Shaping a minibinder for a Meiothermus Mrr domain protein

The starting design is a helical minibinder of 79 residues, set against a type IV restriction endonuclease Mrr domain-containing protein from Meiothermus. All structures and binding changes here come from a model's predictions, not from measurement.

Target sequence: MQPTDATPGVNLKGFLRYVAGLLNRCPYWVASLAPDQSYALAQSPTGVRYLLHVEAQTPTHEDALQAVLTAQQIHHAQEVILVALNGQYSPWFRALAKAQGVHLWTLEEVDYLVMAADLESNTPLAYLGLEVRPPKTTLVQEPAPARQATQGF

Starting binder: SEKKRLAERFRRAILKAAKKYFGVSEEKAEKVFKRRKKALFRLADLEQIKEFVDKFEEEVDKGEFSSKTKFYFEISFRN

Here is the predicted structure of the unmutated complex.
């Protein structure tokens, strides 16, 4: 019997793996799933650590922010991104997230990351408020070696 | 203009992929096109847009999508 109300659920772990893969295509970014596979962890070209969490729907309660802030502390991340695959964040929730330093994404922001990966360029990430490589006016003769991503499986 | 022609090519390719390979309505495909176009045309120059559209059209014509492209469309069309 096939359940009539079942639809394939959104693969949230697969989404985290996908986003980590996108970030790994961006110059000098490295990303992987956390060991518990509940979050994606990334490091920017200058070493800023990001934690990324995904929800199927936009959250409407502050508990979602407390959960990612707790995860931030556990995983020692300096920045936090909360992605919702469907819906819109309320103005109240956006204000609360901003006050707590949490980046809020929907698929619109994810498309910018897709573009960064496709172009192999960090420029689209600047529109998302993420760290980018320093301007060329810095007198660095050779780029610092990027941290190699652990190729997660 | 060339930008408008590239946008229409991109639209047709997304609609074709949505109908032929993912089985989704034209309405959902149009919504995904508009979102994807906004990012592409804001963030890339004309030559990059052309290269992207050329590559994507080829994938759609052959029906040979990478697993990442398939996953992107699964997520996009379900939300």
């Amino acid at each position: 019997m096939q359940p009539t109300d079942a639809t394939p659920g959104v693969n949230l772990k697969g989404f985290l793996r996908y986003v980590a893969g996108l970030l790994n295509r961006c110059p000098y970014w490295v990303a992987s799933l956390a060991p518990d596979q509940s979050y994606a962890l990334a490091q920017s070209p200058t070493g800023v650590r990001y934690l990324l969490h995904v929800e199927a729907q936009t959250p409407t309660h502050e508990d979602a922010l407390q959960a990612v802030l707790t995860a931030q502390q556990i995983h020692h991340a300096q920045e936090v991104i909360l992605v919702a695959l469907n819906g819109q964040y309320s103005p109240w929730f956006r204000a609360l997230a901003k006050a707590q330093g949490v980046h809020l994404w929907t698929l619109e922001e994810v498309d910018y990351l897709v573009m960064a990966a496709d172009l192999e360029s960090n420029t689209p990430l600047a529109y998302l408020g993420l760290e980018v490589r320093p301007p060329k006016t810095t007198l660095v003769q050779e780029p610092a070696p990027a941290r190699q991503a652990t190729q997660g499986f | 203009s060339e930008k408008k022609r590239l946008a229409e090519r991109f639209r047709r390719a997304i609609l074709k992929a949505a109908k032929k390979y993912f089985g989704v309505s034209e309405e959902k495909a149009e919504k995904v096109f508009k979102r994807r176009k906004k990012a592409l045309f804001r963030l890339a120059d004309l030559e990059q847009i052309k290269e992207f559209v050329d590559k994507f059209e080829e994938e759609v014509d052959k029906g040979e999508f990478s697993s990442k492209t398939k996953f992107y469309f699964e997520i996009s069309f379900r939300n």

The binder's second helix lies along target residues Leu107 to Asp118 and reaches Pro124 and Tyr127. Binder Arg35, Arg36 and Lys38 form salt bridges with target Asp111, Asp118 and Glu108, respectively. The third helix touches target Leu119, while the fourth covers target Gly14, Phe15 and Tyr18 and uses its own Tyr72 to hydrogen-bond with Asp111. Each round mutates the current lead, meaning the best binder so far.

1. Is phenylalanine 71 to leucine a gain or a loss for binding? Result: A predicted loss, so the starting design stays. The smaller side chain in the fourth helix keeps target Gly14 and Phe15 but trades Tyr18 for Asn11. Among other shifts, binder Arg36 moves its salt bridge from target Asp118 to Asp111, so the cause may not be purely local.

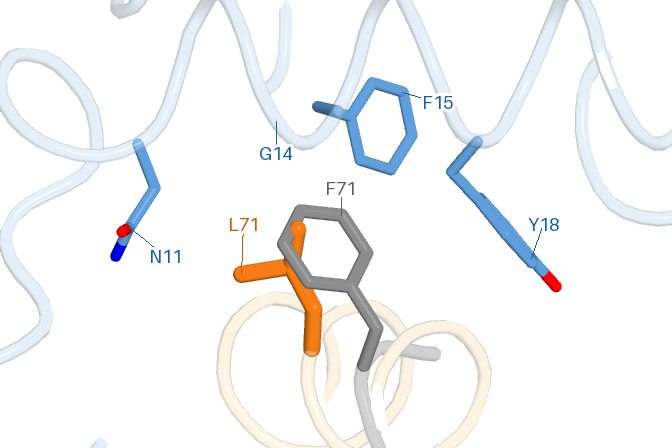
Phenylalanine 71 to leucine near target Asn11, Gly14, Phe15 and Tyr18, with the old side chain gray, the new one orange and target residues blue. Throughout, dashed lines are the polar contacts of just the one model drawn; the text goes by what most predictions agree on, which may be fewer bonds.

2. Should I expect arginine 35 to phenylalanine, lysine 38 to arginine, phenylalanine 71 to tyrosine and arginine 78 to leucine to change binding? Result: Yes, much for the worse in the prediction. The variant cannot be placed reliably. Phenylalanine cannot replace binder Arg35's salt bridge to target Asp111, but any of the four mutations could contribute.

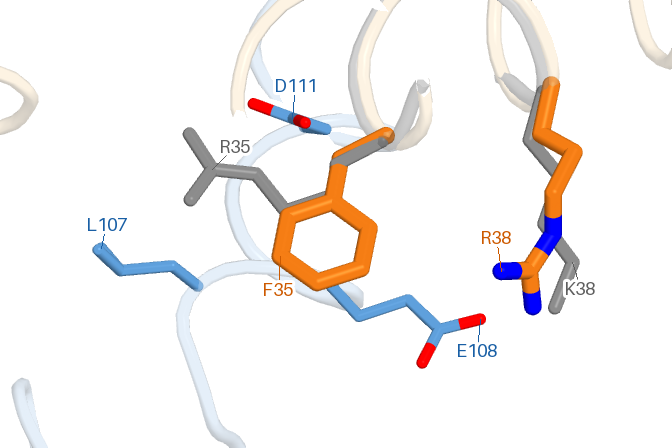
Arginine 35 to phenylalanine and lysine 38 to arginine, overlaid on the earlier pose near target Leu107, Glu108 and Asp111.

3. Is arginine 35 to tyrosine with arginine 36 to lysine better, worse or the same as the current lead? Result: Far worse, as modelled, with no dependable binding position. Both arginines pair with target aspartates in the lead. Tyrosine is uncharged and lysine is shorter, so weaker charge pairing is a plausible cause.

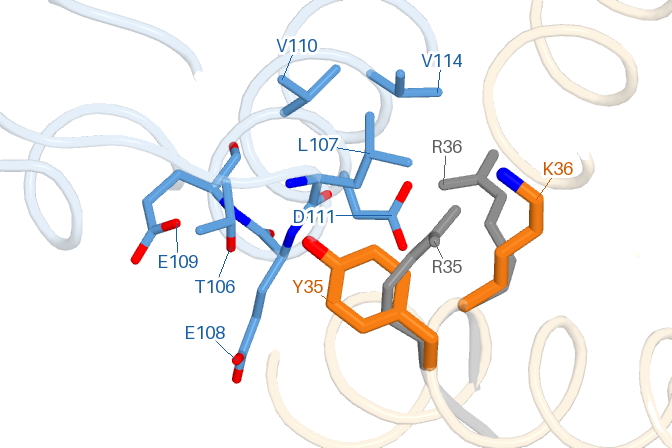
Arginine 35 to tyrosine and arginine 36 to lysine, overlaid on the earlier pose near target Leu107, Glu108, Asp111 and Val114.

4. Can leucine 40 to phenylalanine be regarded as beneficial? Result: No, it is predicted to be highly detrimental. Binder Leu40 rests against target Met115, and with the ring in its place no convincing complex forms. The spot may be too tight for a rigid aromatic group.

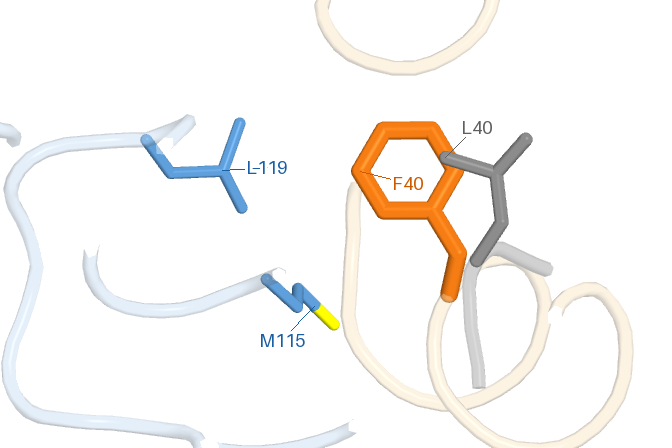
Leucine 40 to phenylalanine beside target Met115 and Leu119.

5. Lysine 68 to threonine: keep or toss? Result: Toss; computed binding worsens sharply. Both side chains touch target Tyr18. Binder Asn79 leaves target Leu85, while new contacts form with target Asp118 and the Pro8 backbone. These changes do not explain so large a drop.

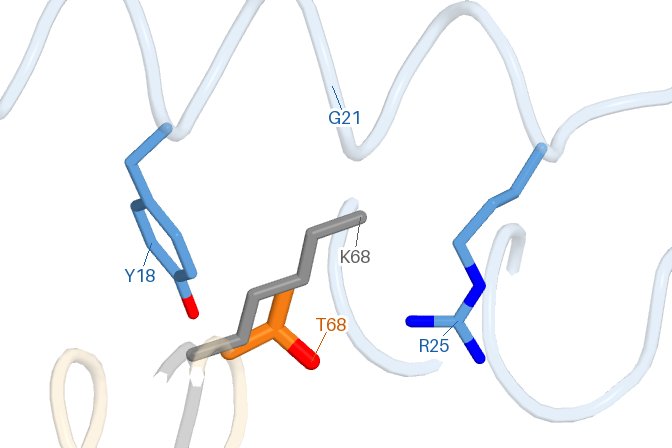
Lysine 68 to threonine beside target Tyr18, Gly21 and Arg25.

6. Would leucine 43 to serine, glutamate 51 to lysine, phenylalanine 71 to leucine and asparagine 79 to glutamine give me a better binder? Result: Yes, a better one by prediction, and it becomes the current lead. Binder Ser43 keeps target Tyr112, Pro124 and Tyr127 but releases Met115. The binder shifts, its Arg42 gaining a backbone hydrogen bond with target Tyr127, its Phe52 meeting Met115 and Asp118, and its Arg36 losing the Asp118 salt bridge. Binder Leu71 again trades target Tyr18 for Asn11, position 79 moves from target Leu85 to Leu107, and position 51 still makes no lasting contact. This round alone cannot assign the credit.

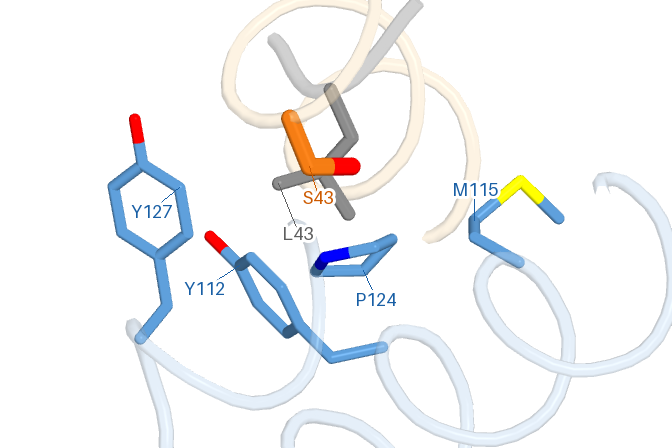
Leucine 43 to serine among target Tyr112, Met115, Pro124 and Tyr127.

7. Is leucine 40 to tyrosine a gain or a loss? Result: Seemingly a large loss, as computed. Leucine's contact with target Met115 gives way to an uncertain placement of the whole binder. A second aromatic failure strengthens the inference that rings fit poorly here.

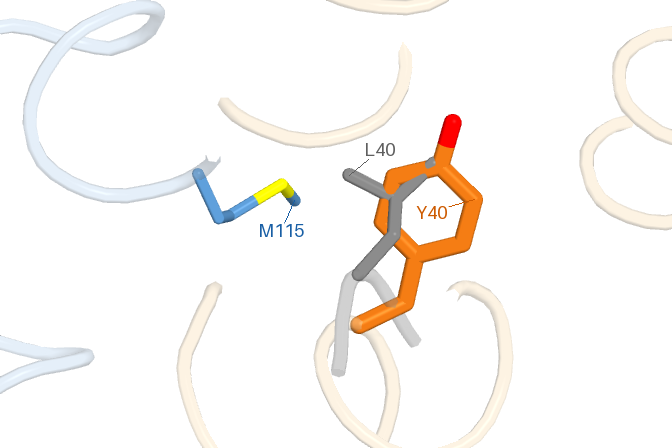
Leucine 40 to tyrosine beside target Met115.

8. Should I expect serine 43 to leucine to leave binding intact, or change it? Result: Change it, with a steep predicted decline. Leucine regains target Met115, but binder Arg42 loses its backbone hydrogen bond with target Tyr127. This reversal isolates serine's value in the current lead: its small size may let the helix settle close enough for that bond.

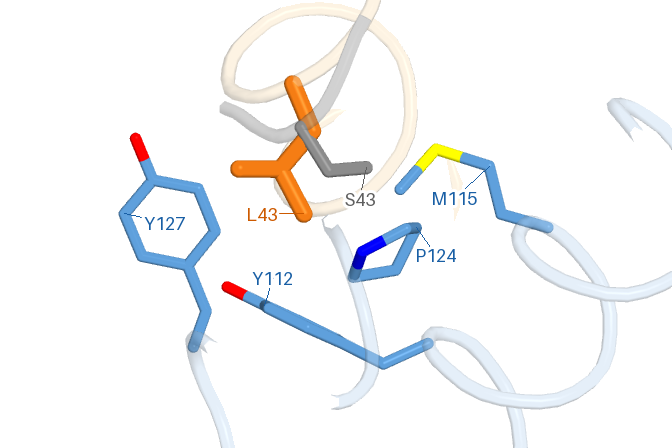
Serine 43 to leucine among target Tyr112, Met115, Pro124 and Tyr127.

9. Is lysine 38 to tyrosine with phenylalanine 52 to tyrosine better, worse or the same? Result: Far worse in the model. Binder position 38 gives up its salt bridge to target Glu108 and only grazes Tyr112. Binder Tyr52 keeps target Met115 and Asp118, reaches Leu119 and hydrogen-bonds to Asp118. The lost charge pair looks the likelier culprit.

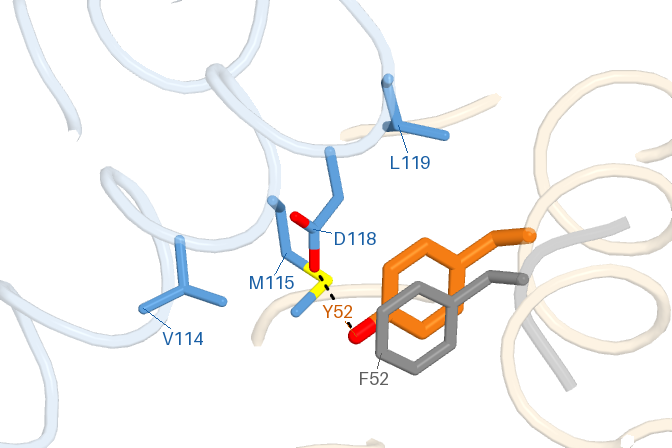
Phenylalanine 52 to tyrosine near target Val114, Met115, Asp118 and Leu119.

10. Can phenylalanine 52 to threonine, lysine 68 to valine, leucine 71 to valine and serine 76 to glutamate be considered beneficial? Result: No, modelled binding suffers greatly, and no trustworthy arrangement emerges. The first three shorten side chains facing target Met115, Tyr18 and Phe15, and their beta-branched replacements suit helices poorly. The fourth puts a charge near target Leu107. Their effects cannot be separated.

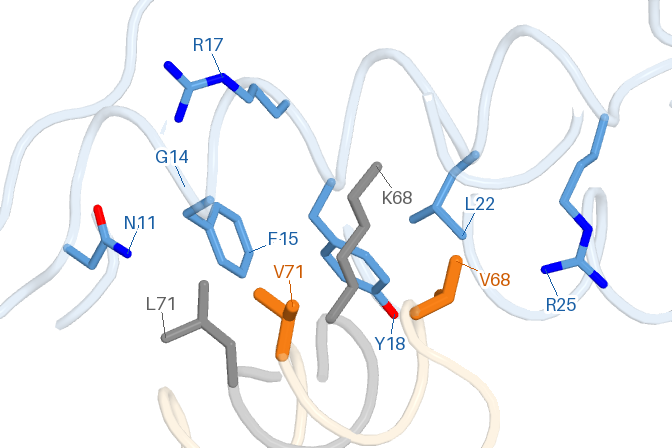
Lysine 68 to valine and leucine 71 to valine, overlaid on the earlier pose near target Asn11, Gly14, Phe15 and Tyr18.

11. Phenylalanine 52 to tyrosine on its own: keep or toss? Result: Keep; predicted binding improves, making this the current lead. The ring on the third helix stays against target Met115 and Asp118, and its new hydroxyl hydrogen-bonds to Asp118, probably explaining the gain. That points to the lysine 38 mutation as the trouble in round 9.

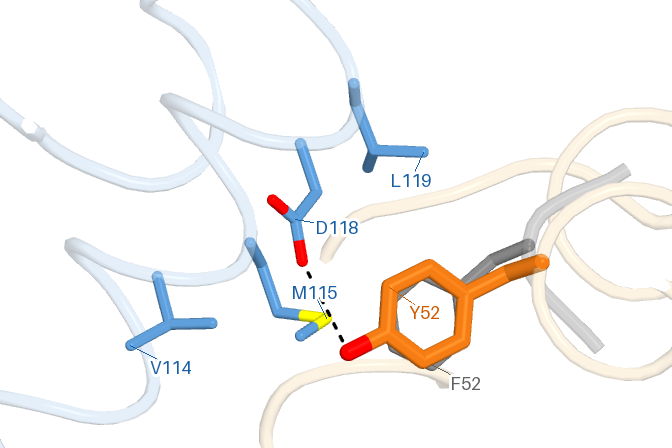
Phenylalanine 52 to tyrosine beside target Val114, Met115, Asp118 and Leu119.

12. Would alanine 39 to serine, leucine 40 to lysine, serine 76 to lysine and glutamine 79 to arginine give me a better binder? Result: No, a much worse one is expected, with no settled fit. In the lead, binder Ala39 and Leu40 lie against target Asp111, Tyr112 and Met115, while the other two positions only skim the surface. Making that central pair polar may be costly, though no mutation is isolated.

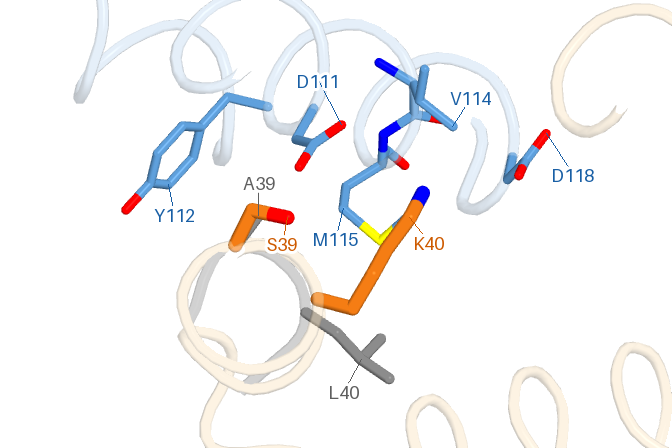
Alanine 39 to serine and leucine 40 to lysine, overlaid on the earlier pose near target Asp111, Tyr112 and Met115.

13. Is leucine 40 to methionine a gain or a loss? Result: Seemingly neither; a predicted wash, so leucine stays. Methionine, nonpolar and flexible, preserves the contact with target Met115. Binder Gln48 picks up target Leu119, perhaps offsetting the loss of binder Arg42's packing against Tyr127 and binder Tyr52's hydrogen bond.

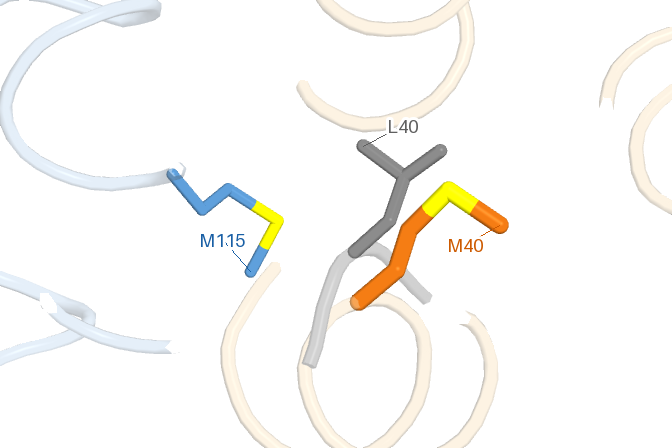
Leucine 40 to methionine beside target Met115.

14. Should I expect arginine 36 to leucine to leave binding intact, or change it? Result: Change it, for the better as computed, and this becomes the current lead. By now the arginine touches target Asp111 without a salt bridge. Leucine keeps that contact, and binder Gln79 settles against target Leu107. A compact nonpolar side chain may suit this spot better than an unpaired charge.

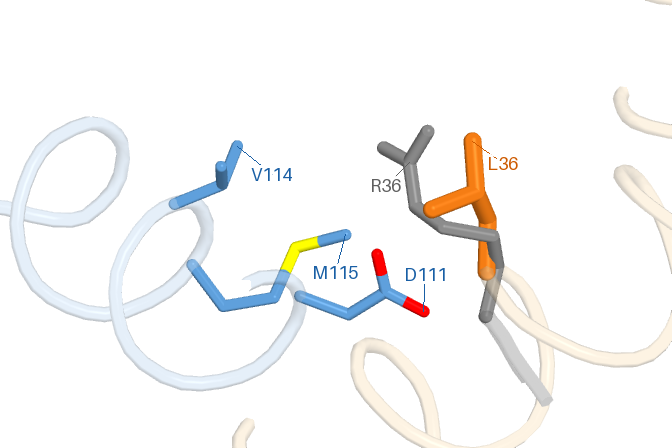
Arginine 36 to leucine near target Asp111, Val114 and Met115.

15. Is the variant with alanine 39 to proline, leucine 40 to tyrosine, glutamine 48 to asparagine and leucine 71 to phenylalanine better, worse or the same? Result: Far worse by prediction, and its placement is unresolved. Proline probably distorts the helix where alanine meets target Asp111, Tyr112 and Met115, and tyrosine at 40 already fares badly alone. The effects of the other two mutations, near target Leu119 and Phe15, are unknown.

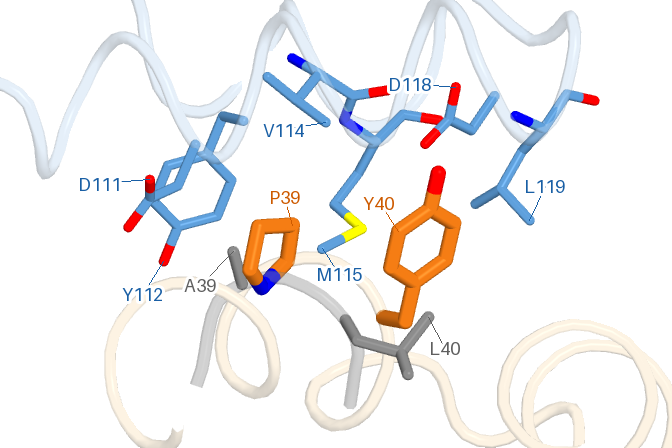
Alanine 39 to proline and leucine 40 to tyrosine, overlaid on the earlier pose near target Asp111, Tyr112 and Met115.

16. Can arginine 35 to isoleucine with lysine 68 to valine be regarded as beneficial? Result: No, the pair is computed to be very harmful, leaving no credible docking. Isoleucine cannot form a salt bridge with target Asp111, and valine may fit poorly where lysine meets target Arg17 and Tyr18. Either could be responsible.

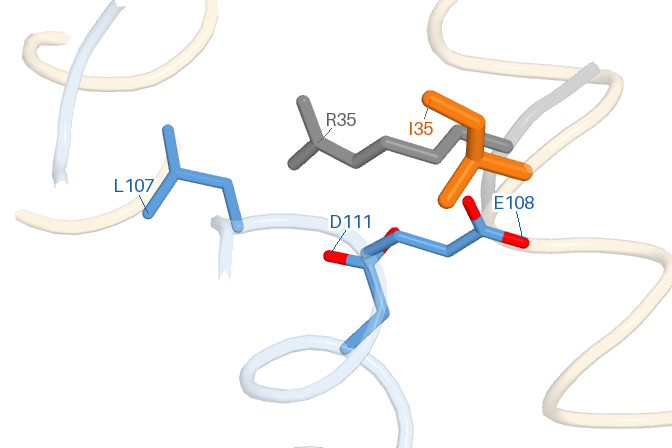
Arginine 35 to isoleucine near target Leu107, Glu108 and Asp111.

17. Glutamate 59 to lysine with lysine 68 to glycine: keep or toss? Result: Keep; modelled binding improves, and both enter the current lead. Binder Lys59 reaches the target's terminal Phe153, whereas glutamate has no steady partner. Binder Gly68 gives up target Arg17 and only brushes Tyr18. Binder Ser43 firms up against target Tyr112 and Tyr127, and binder Tyr52 adds target Leu119. Neither mutation is tested alone, so the gain belongs to the pair.

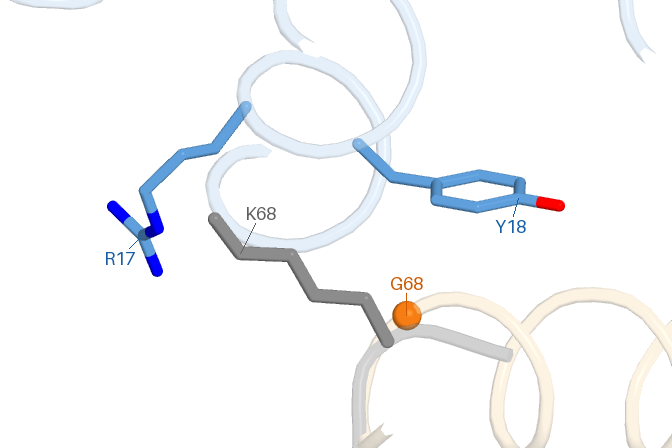
Lysine 68 to glycine beside target Arg17 and Tyr18.

The best design overall comes from round 17 and is predicted to bind far better than the start, with a confidently modelled interface. Its new residues are Leu36, Ser43, Lys51, Tyr52, Lys59, Gly68, Leu71 and Gln79.

Final binder: SEKKRLAERFRRAILKAAKKYFGVSEEKAEKVFKRLKKALFRSADLEQIKKYVDKFEEKVDKGEFSSGTKLYFEISFRQ

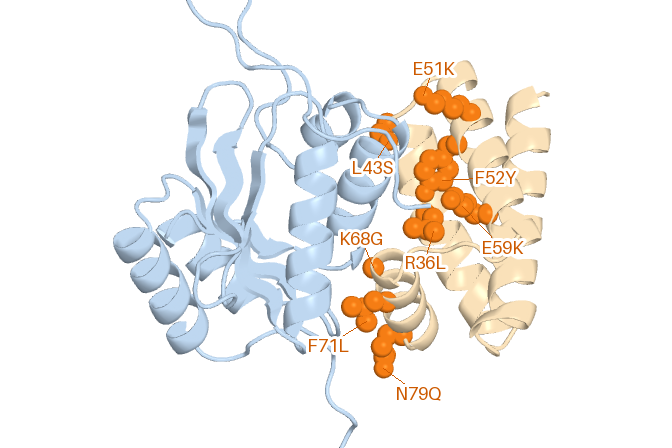
The whole final complex, with the target pale blue, the binder pale orange and side chains that differ from the start as orange spheres.

What does this target want from a binder? The predictions favor a second helix with positive charges near target Asp111 and Glu108: arginine at 35 and probably lysine at 38, though neither is mutated alone and only Arg35 retains its salt bridge in the final complex. Around target Met115 they favor leucine at 36, alanine at 39 and leucine or methionine at 40, with a small serine at 43 beside target Tyr127.

On the third helix they favor tyrosine at 52, against target Met115, Asp118 and Leu119, although its hydrogen bond is absent from the final model. Binder Tyr52, Lys55 and Lys59 gather around target Phe153, and binder Ser66 and Thr69 hydrogen-bond to the backbone of the target's tail. On the fourth helix, Leu71, Tyr72 and Ile75 give target Phe15 a nonpolar cover, and Tyr72 hydrogen-bonds to target Asp111.

The predictions disfavor aromatic rings at binder position 40, a return to leucine at 43 and threonine at 68. Less certainly, since the evidence comes from combined mutations, they disfavor removing the charge at 35 or 38, proline at 39, and polar side chains at 39 and 40.